Mutations in an antibody Fv directed at a Thermofilum FeoA-like protein

Target, a ferrous iron transporter FeoA-like domain-containing protein from Thermofilum: MSKRTALAYVPPGSIVKVIDVSGGYGSIRRLYEMGIVPGSEVKVVFNSAGPTVLEKNGTRIAIGKGLAMKVIVEVLSHE

Starting Fv: VH: QVQLQESGPGLVKPSQTLSLTCSFSGFSFSTEIISVGWIRQPSGKGLEWLAYIYSNGDINYNPSLKSRLTISKDTSKNQVSLKITSVTAADTAVYFCARQDSMTAAYWGQGTLVTVSS VL: DIQMTQSTSSLSASVGDRVTITCRASQRISNYLAWYQQKPGKAVKLLIYYASKLASGVPSRFSGSGSGTDYTLTISSLQQEDFATYFCQQYFLGLRTFGQGTKLEIK

Computed backbone of the complex, before any changes:
Amino acid sequence: MSKRTALAYVPPGSIVKVIDVSGGYGSIRRLYEMGIVPGSEVKVVFNSAGPTVLEKNGTRIAIGKGLAMKVIVEVLSHE
Amino acid sequence: QVQLQESGPGLVKPSQTLSLTCSFSGFSFSTEIISVGWIRQPSGKGLEWLAYIYSNGDINYNPSLKSRLTISKDTSKNQVSLKITSVTAADTAVYFCARQDSMTAAYWGQGTLVTVSS
Amino acid sequence: DIQMTQSTSSLSASVGDRVTITCRASQRISNYLAWYQQKPGKAVKLLIYYASKLASGVPSRFSGSGSGTDYTLTISSLQQEDFATYFCQQYFLGLRTFGQGTKLEIK
Repeated sequence: MSKRTALAYVPPGSIVKVIDVSGGYGSIRRLYEMGIVPGSEVKVVFNSAGPTVLEKNGTRIAIGKGLAMKVIVEVLSHE
Repeated sequence: QVQLQESGPGLVKPSQTLSLTCSFSGFSFSTEIISVGWIRQPSGKGLEWLAYIYSNGDINYNPSLKSRLTISKDTSKNQVSLKITSVTAADTAVYFCARQDSMTAAYWGQGTLVTVSS
Repeated sequence: DIQMTQSTSSLSASVGDRVTITCRASQRISNYLAWYQQKPGKAVKLLIYYASKLASGVPSRFSGSGSGTDYTLTISSLQQEDFATYFCQQYFLGLRTFGQGTKLEIK
């Protein structure tokens, strides 16, 4: 319930489940093409002032902060 | 408990702007990451989503209606509003306000009938 | 654009019957499908999400199944309160489209 947040705010080392994407069609399509879809699980590798870096199935994906603000996630675990 | 209530004009003349307000309780945009939006149902017909607005201000419009729709929120009043410009008889419907949870509309208002008639 | 088709617009059934309502998507929707129940004068109720997951407070006689383009809602033993209109909805890629509804009537 209170575990939902924007991907841009998730600390490194967290594993998250994607719940929703709040952007328009362009943002949604770009995220889906990278495999960031509702129901998917990803690890936040790096998340500071620059891009948010995720790991999915051994592959790293960099997402700009603007796009990361549009991805609504549930935090599954930390560290 | 989550509750949503629609308020609308009842009757609107063709070519005018239809304005709807959703007042809700049991949650707030300031404390939760959620979306609230509008779905309509013409008499004897199916449901059609219109627009949703998220806590962060992002908006999803039905692309087929986007040019005529404006959705907005007032976080301090727990309200979401919808405007539909240039209405015709095809816009006659029951209008529902709904809270979206996990991309589905888990909580709905009772609906308000809007009739477009000269 | 993803179209949702409910081929049956109305069904007649009796209390105790097993009822199946079908829904077909114009393309694969990866189980991003919900079922709703609508009764006159009442708020619409979410029954099923992600094709098969039961929403909170929904009786276990309701179940959802299917994959790809073909999805079903099943009521295992119909109750008096289940006479209503049922809509499917896809929510793939942030788009949302509903089927036209299936009205379940008392026989």

Binder residues are marked HC (heavy chain) or LC (light chain), and unmarked residues belong to the target. Numbering is sequential along each chain. All structures and binding outcomes are predictions, with no measurements behind them.

The site centers on strand residues I19 to V21 and the following loop, S22 to Y25. HC Y54 hydrogen-bonds to D20, while HC D58 and HC D101 form salt bridges with K70 and R4, respectively. LC F92 and LC L93 rest against helical Y32, and LC L95 against Y25. Each variant is built on, and compared with, the best design so far, called the template.

1. HC S102R replaces a CDR-H3 serine that only grazes I19. The mutation is predicted to improve binding and enters the template. The arginine packs against I19, and this contact probably outweighs the cost of approaching the positive R4 and K17.

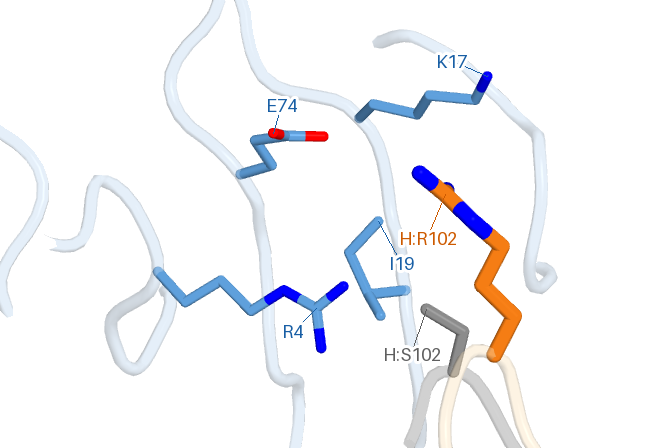
HC S102R beside R4, K17, I19 and E74, with the old side chain gray, the new one orange and target residues blue. Dashes in these pictures mark polar contacts in a single prediction; the text counts only contacts that most of the models share.

2. HC Y54Q removes the CDR-H2 tyrosine that hydrogen-bonds to D20 and lies against D20, S22 and I72. The variant is predicted to bind far worse. No reliable binding mode emerges, plausibly because glutamine cannot reproduce the ring's broad packing surface.

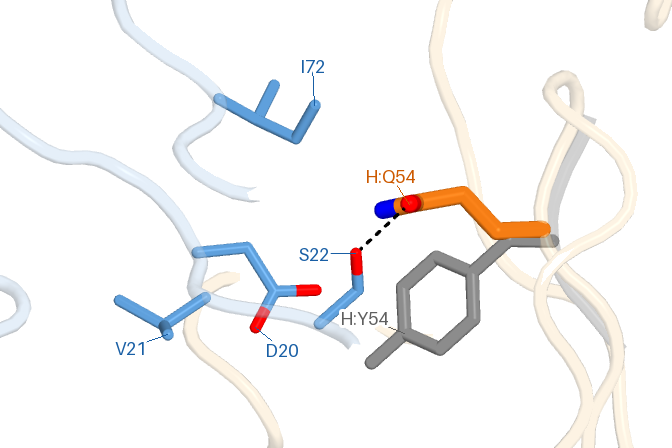
HC Y54Q with D20, V21, S22 and I72.

3. HC Y54H exchanges the same tyrosine for a smaller aromatic residue. The calculation strongly disfavors it. The Fv's placement is uncertain, and histidine may be too small or polar to span D20, S22 and I72.

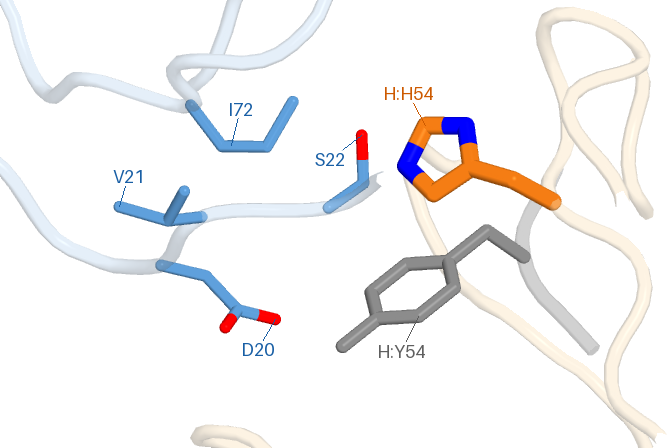
HC Y54H with D20, V21, S22 and I72.

4. HC M103G deletes a CDR-H3 side chain that contacts D20 and P38 in the template. This is computed to be favorable and is carried forward. Glycine only brushes D20, so contacts do not explain the gain; reduced crowding or greater backbone freedom might.

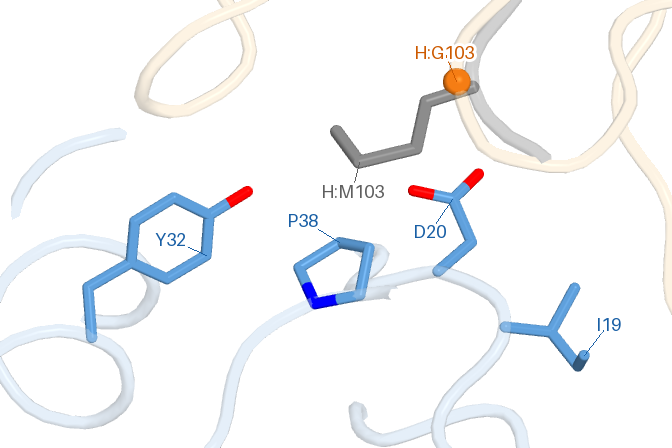
HC M103G near I19, D20, Y32 and P38.

5. HC D101E lengthens the CDR-H3 acid paired with R4 by one methylene. It is predicted to impair binding severely. The complex is poorly defined despite the conserved charge, suggesting that the salt bridge depends on aspartate's shorter reach.

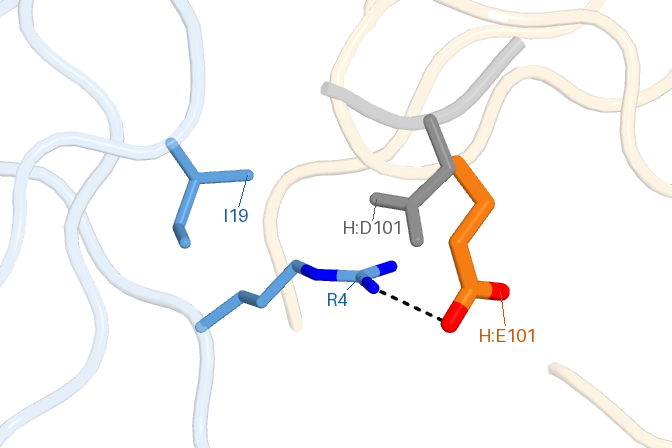
HC D101E beside R4 and I19.

6. HC I33V trims a CDR-H1 residue that sits against T5 and I72. Predicted binding is essentially unchanged, and the template keeps isoleucine. Valine touches R4, T5 and I72, so either β-branched side chain appears to fit.

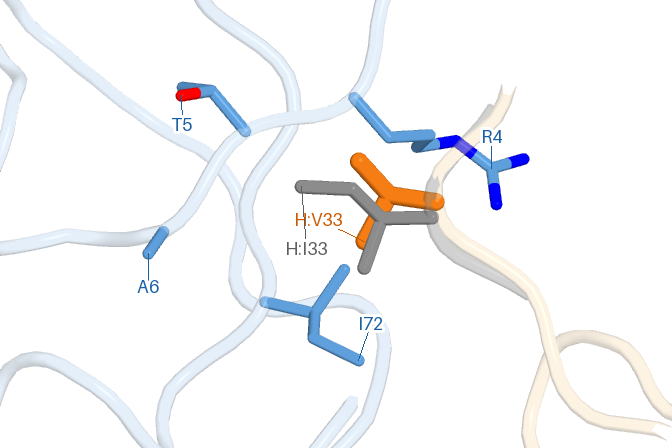
HC I33V with R4, T5, A6 and I72.

7. HC Y54W and HC D101E together alter the tyrosine bonded to D20 and the aspartate paired with R4. The pair is predicted to destabilize the complex greatly, and yields no dependable structure. Glutamate alone is already damaging, so little can be inferred about tryptophan.

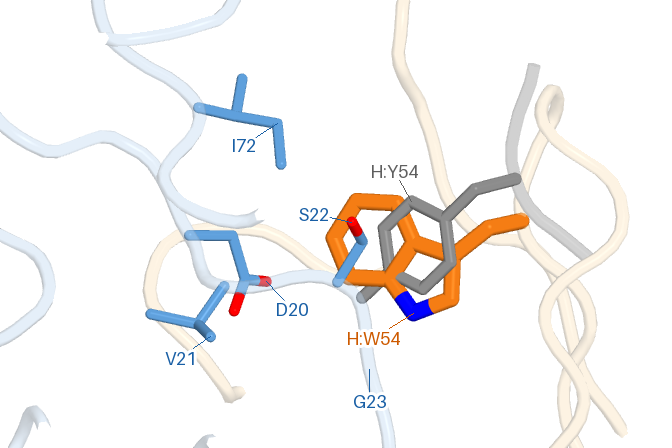
HC Y54W, one of the two mutations, with D20 to G23 and I72.

8. HC Q100R puts a positive charge on a CDR-H3 position that has no persistent target contact. It is computed to be highly unfavorable. No bound arrangement is clear, and the long arginine may lack room or access to a charged partner in this template.

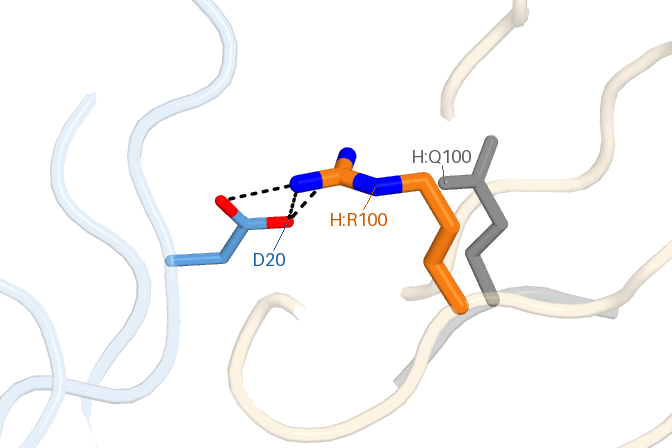
HC Q100R and D20.

9. HC I33Y places an aromatic ring where isoleucine meets T5 and I72. The variant is predicted to bind much worse. Its contacts cannot be assigned reliably, but the tolerance of valine suggests that tyrosine is too bulky.

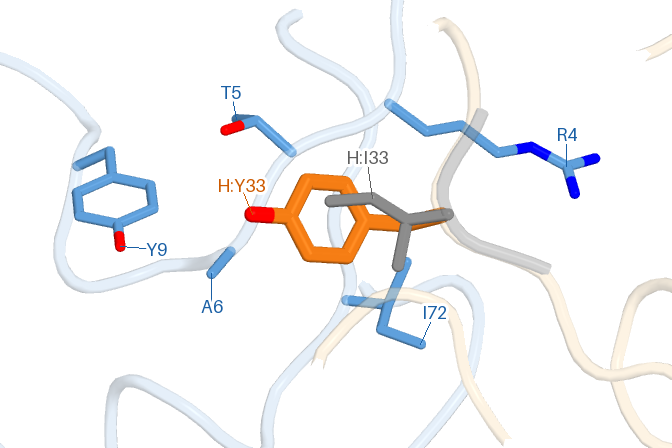
HC I33Y among R4, T5, A6, Y9 and I72.

10. HC G103L adds a hydrophobic side chain where glycine skims D20. The mutation is strongly disfavored by the calculation, which finds no convincing bound geometry. Branched leucine may crowd a space that flexible methionine can adapt to and glycine leaves open.

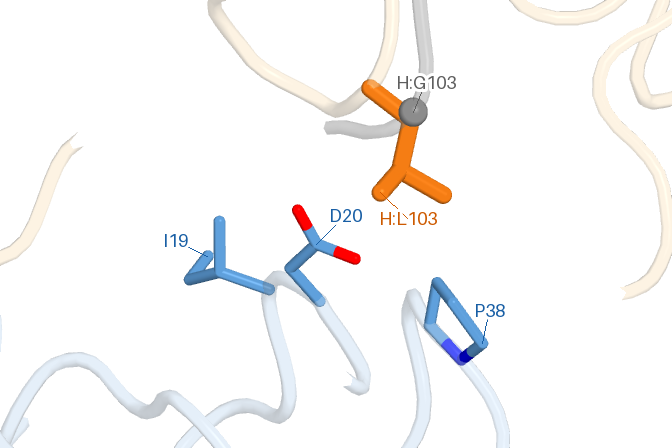
HC G103L near I19, D20 and P38.

11. HC I33V and HC Y54W shrink the residue on T5 and I72 and enlarge the ring on D20, S22 and I72. Together they are predicted to impair binding sharply. Valine contacts R4 and I72, and tryptophan preserves the ring's packing but loses the hydrogen bond to D20, which gains one from the HC G103 backbone. Since valine alone is neutral, tryptophan is the likelier cause.

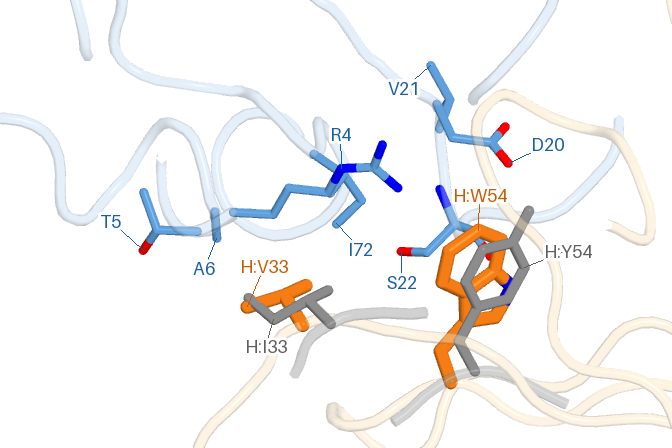
HC I33V and HC Y54W with R4 to A6, D20 to S22 and I72.

12. HC Y54W and HC Q100R replace the tyrosine bonded to D20 and the glutamine that lacks a lasting contact. This variant is predicted to bind far better and becomes the template. Tryptophan covers D20, S22 and I72, while arginine forms a salt bridge with D20 and a hydrogen bond to the V21 backbone. HC N60 gains hydrogen bonds to the S22 and G23 backbone, and the HC G103 backbone gains one to D20. Each mutation fares badly in variants lacking the other, which suggests cooperation: removing the tyrosine hydroxyl may open D20 to arginine, which more than replaces the lost bond.

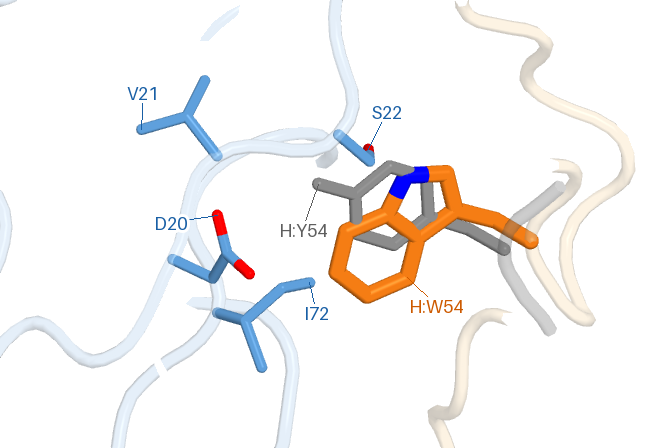
The HC Y54W mutation of this pair, with D20, V21, S22 and I72.

13. HC D101Y removes the acid that pairs with R4. A large destabilization of the complex is predicted. Tyrosine lies against R4 and I19 and hydrogen-bonds to E74, and HC E32 takes up a salt bridge with R4. However, HC R99 now approaches the like-charged R4, and HC Y61 and HC P63 lose contact with Y25, suggesting a costly shift of the Fv.

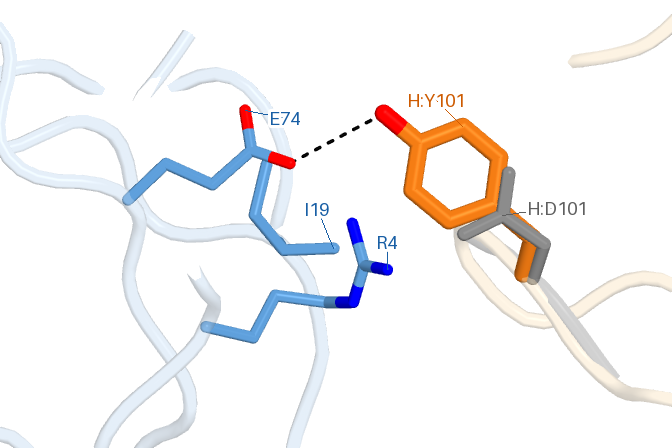
HC D101Y with R4, I19 and E74.

14. HC R100E reverses the charge that engages D20 and the V21 backbone. This is computed to be very unfavorable. The Fv finds no well-defined position, consistent with repulsion between glutamate and D20.

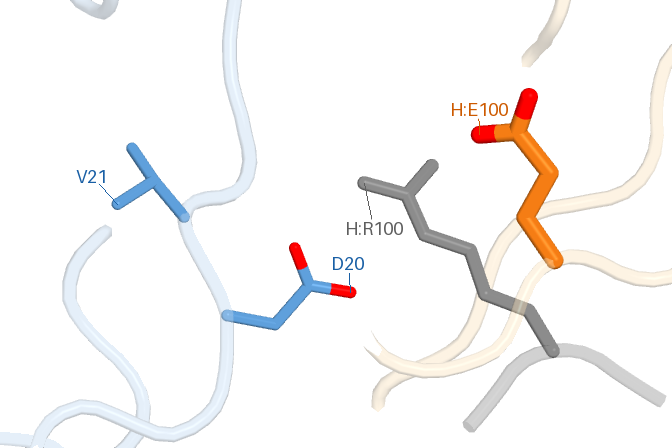
HC R100E beside D20 and V21.

15. HC D58Y replaces the CDR-H2 aspartate that holds S22 and K70, and HC R100K replaces the arginine on D20 and V21. The calculation heavily disfavors the pair and gives no trustworthy interface. Tyrosine cannot form the K70 salt bridge, and lysine may be unable to engage D20 and V21 at once, but neither effect is isolated.

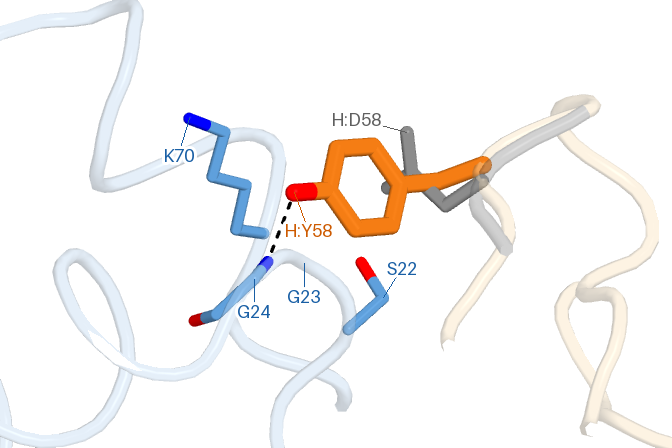
HC D58Y, one of the two mutations, with S22, G23, G24 and K70.

16. HC W54Y and HC R100Y put tyrosines in place of the ring over S22 and I72 and the arginine paired with D20. The variant is predicted to bind far worse. HC Y54 recovers its hydrogen bond to D20, but HC Y100 makes no stable contact. The HC N60 bond to S22 and the HC Y61 and HC P63 contacts with Y25 disappear. New packing elsewhere, on A6 and Y25, apparently cannot offset these losses and the missing salt bridge.

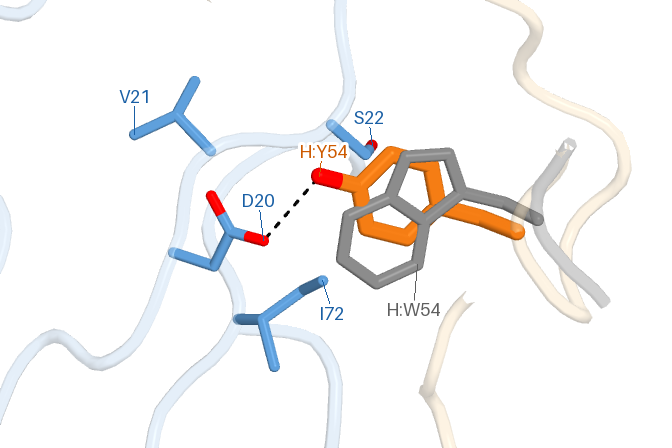
The HC W54Y mutation of this pair, with D20, V21, S22 and I72.

The best design is variant 12, which carries HC Y54W, HC Q100R, HC S102R and HC M103G. It is predicted to bind far better than the starting Fv, through a confidently modelled interface.

Final Fv: VH: QVQLQESGPGLVKPSQTLSLTCSFSGFSFSTEIISVGWIRQPSGKGLEWLAYIWSNGDINYNPSLKSRLTISKDTSKNQVSLKITSVTAADTAVYFCARRDRGTAAYWGQGTLVTVSS VL: DIQMTQSTSSLSASVGDRVTITCRASQRISNYLAWYQQKPGKAVKLLIYYASKLASGVPSRFSGSGSGTDYTLTISSLQQEDFATYFCQQYFLGLRTFGQGTKLEIK

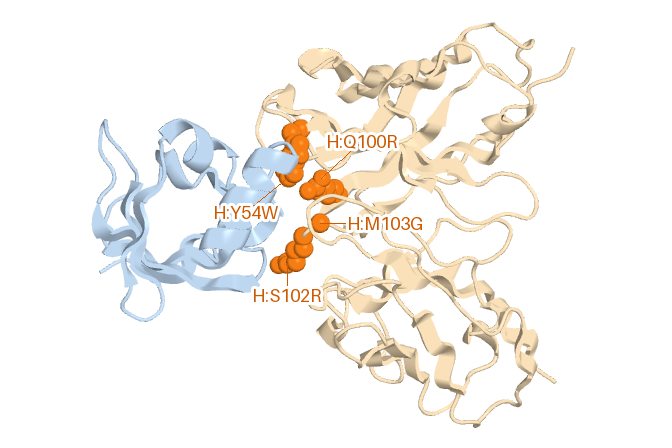
The final complex, with the target pale blue, the binder pale orange and side chains that differ from the start as orange spheres.

The predictions favor a binder organized around D20, with arginine at HC 100 to pair with it and tryptophan at HC 54 to cover D20, S22 and I72. These two are favored together; without the arginine, tyrosine is the preferred residue among those tried at HC 54. Around them, the calculation prefers aspartate at HC 101 for R4, a compact hydrophobic residue at HC 33, arginine at HC 102 and glycine at HC 103. The best design also retains HC D58 against S22 and K70, HC N56 and HC N60 along the loop, and LC packing on Y25, Y32 and P38, although none of these is tested individually. Disfavored choices are smaller polar residues at HC 54, an acid at HC 100, glutamate or tyrosine at HC 101, tyrosine at HC 33 and leucine at HC 103.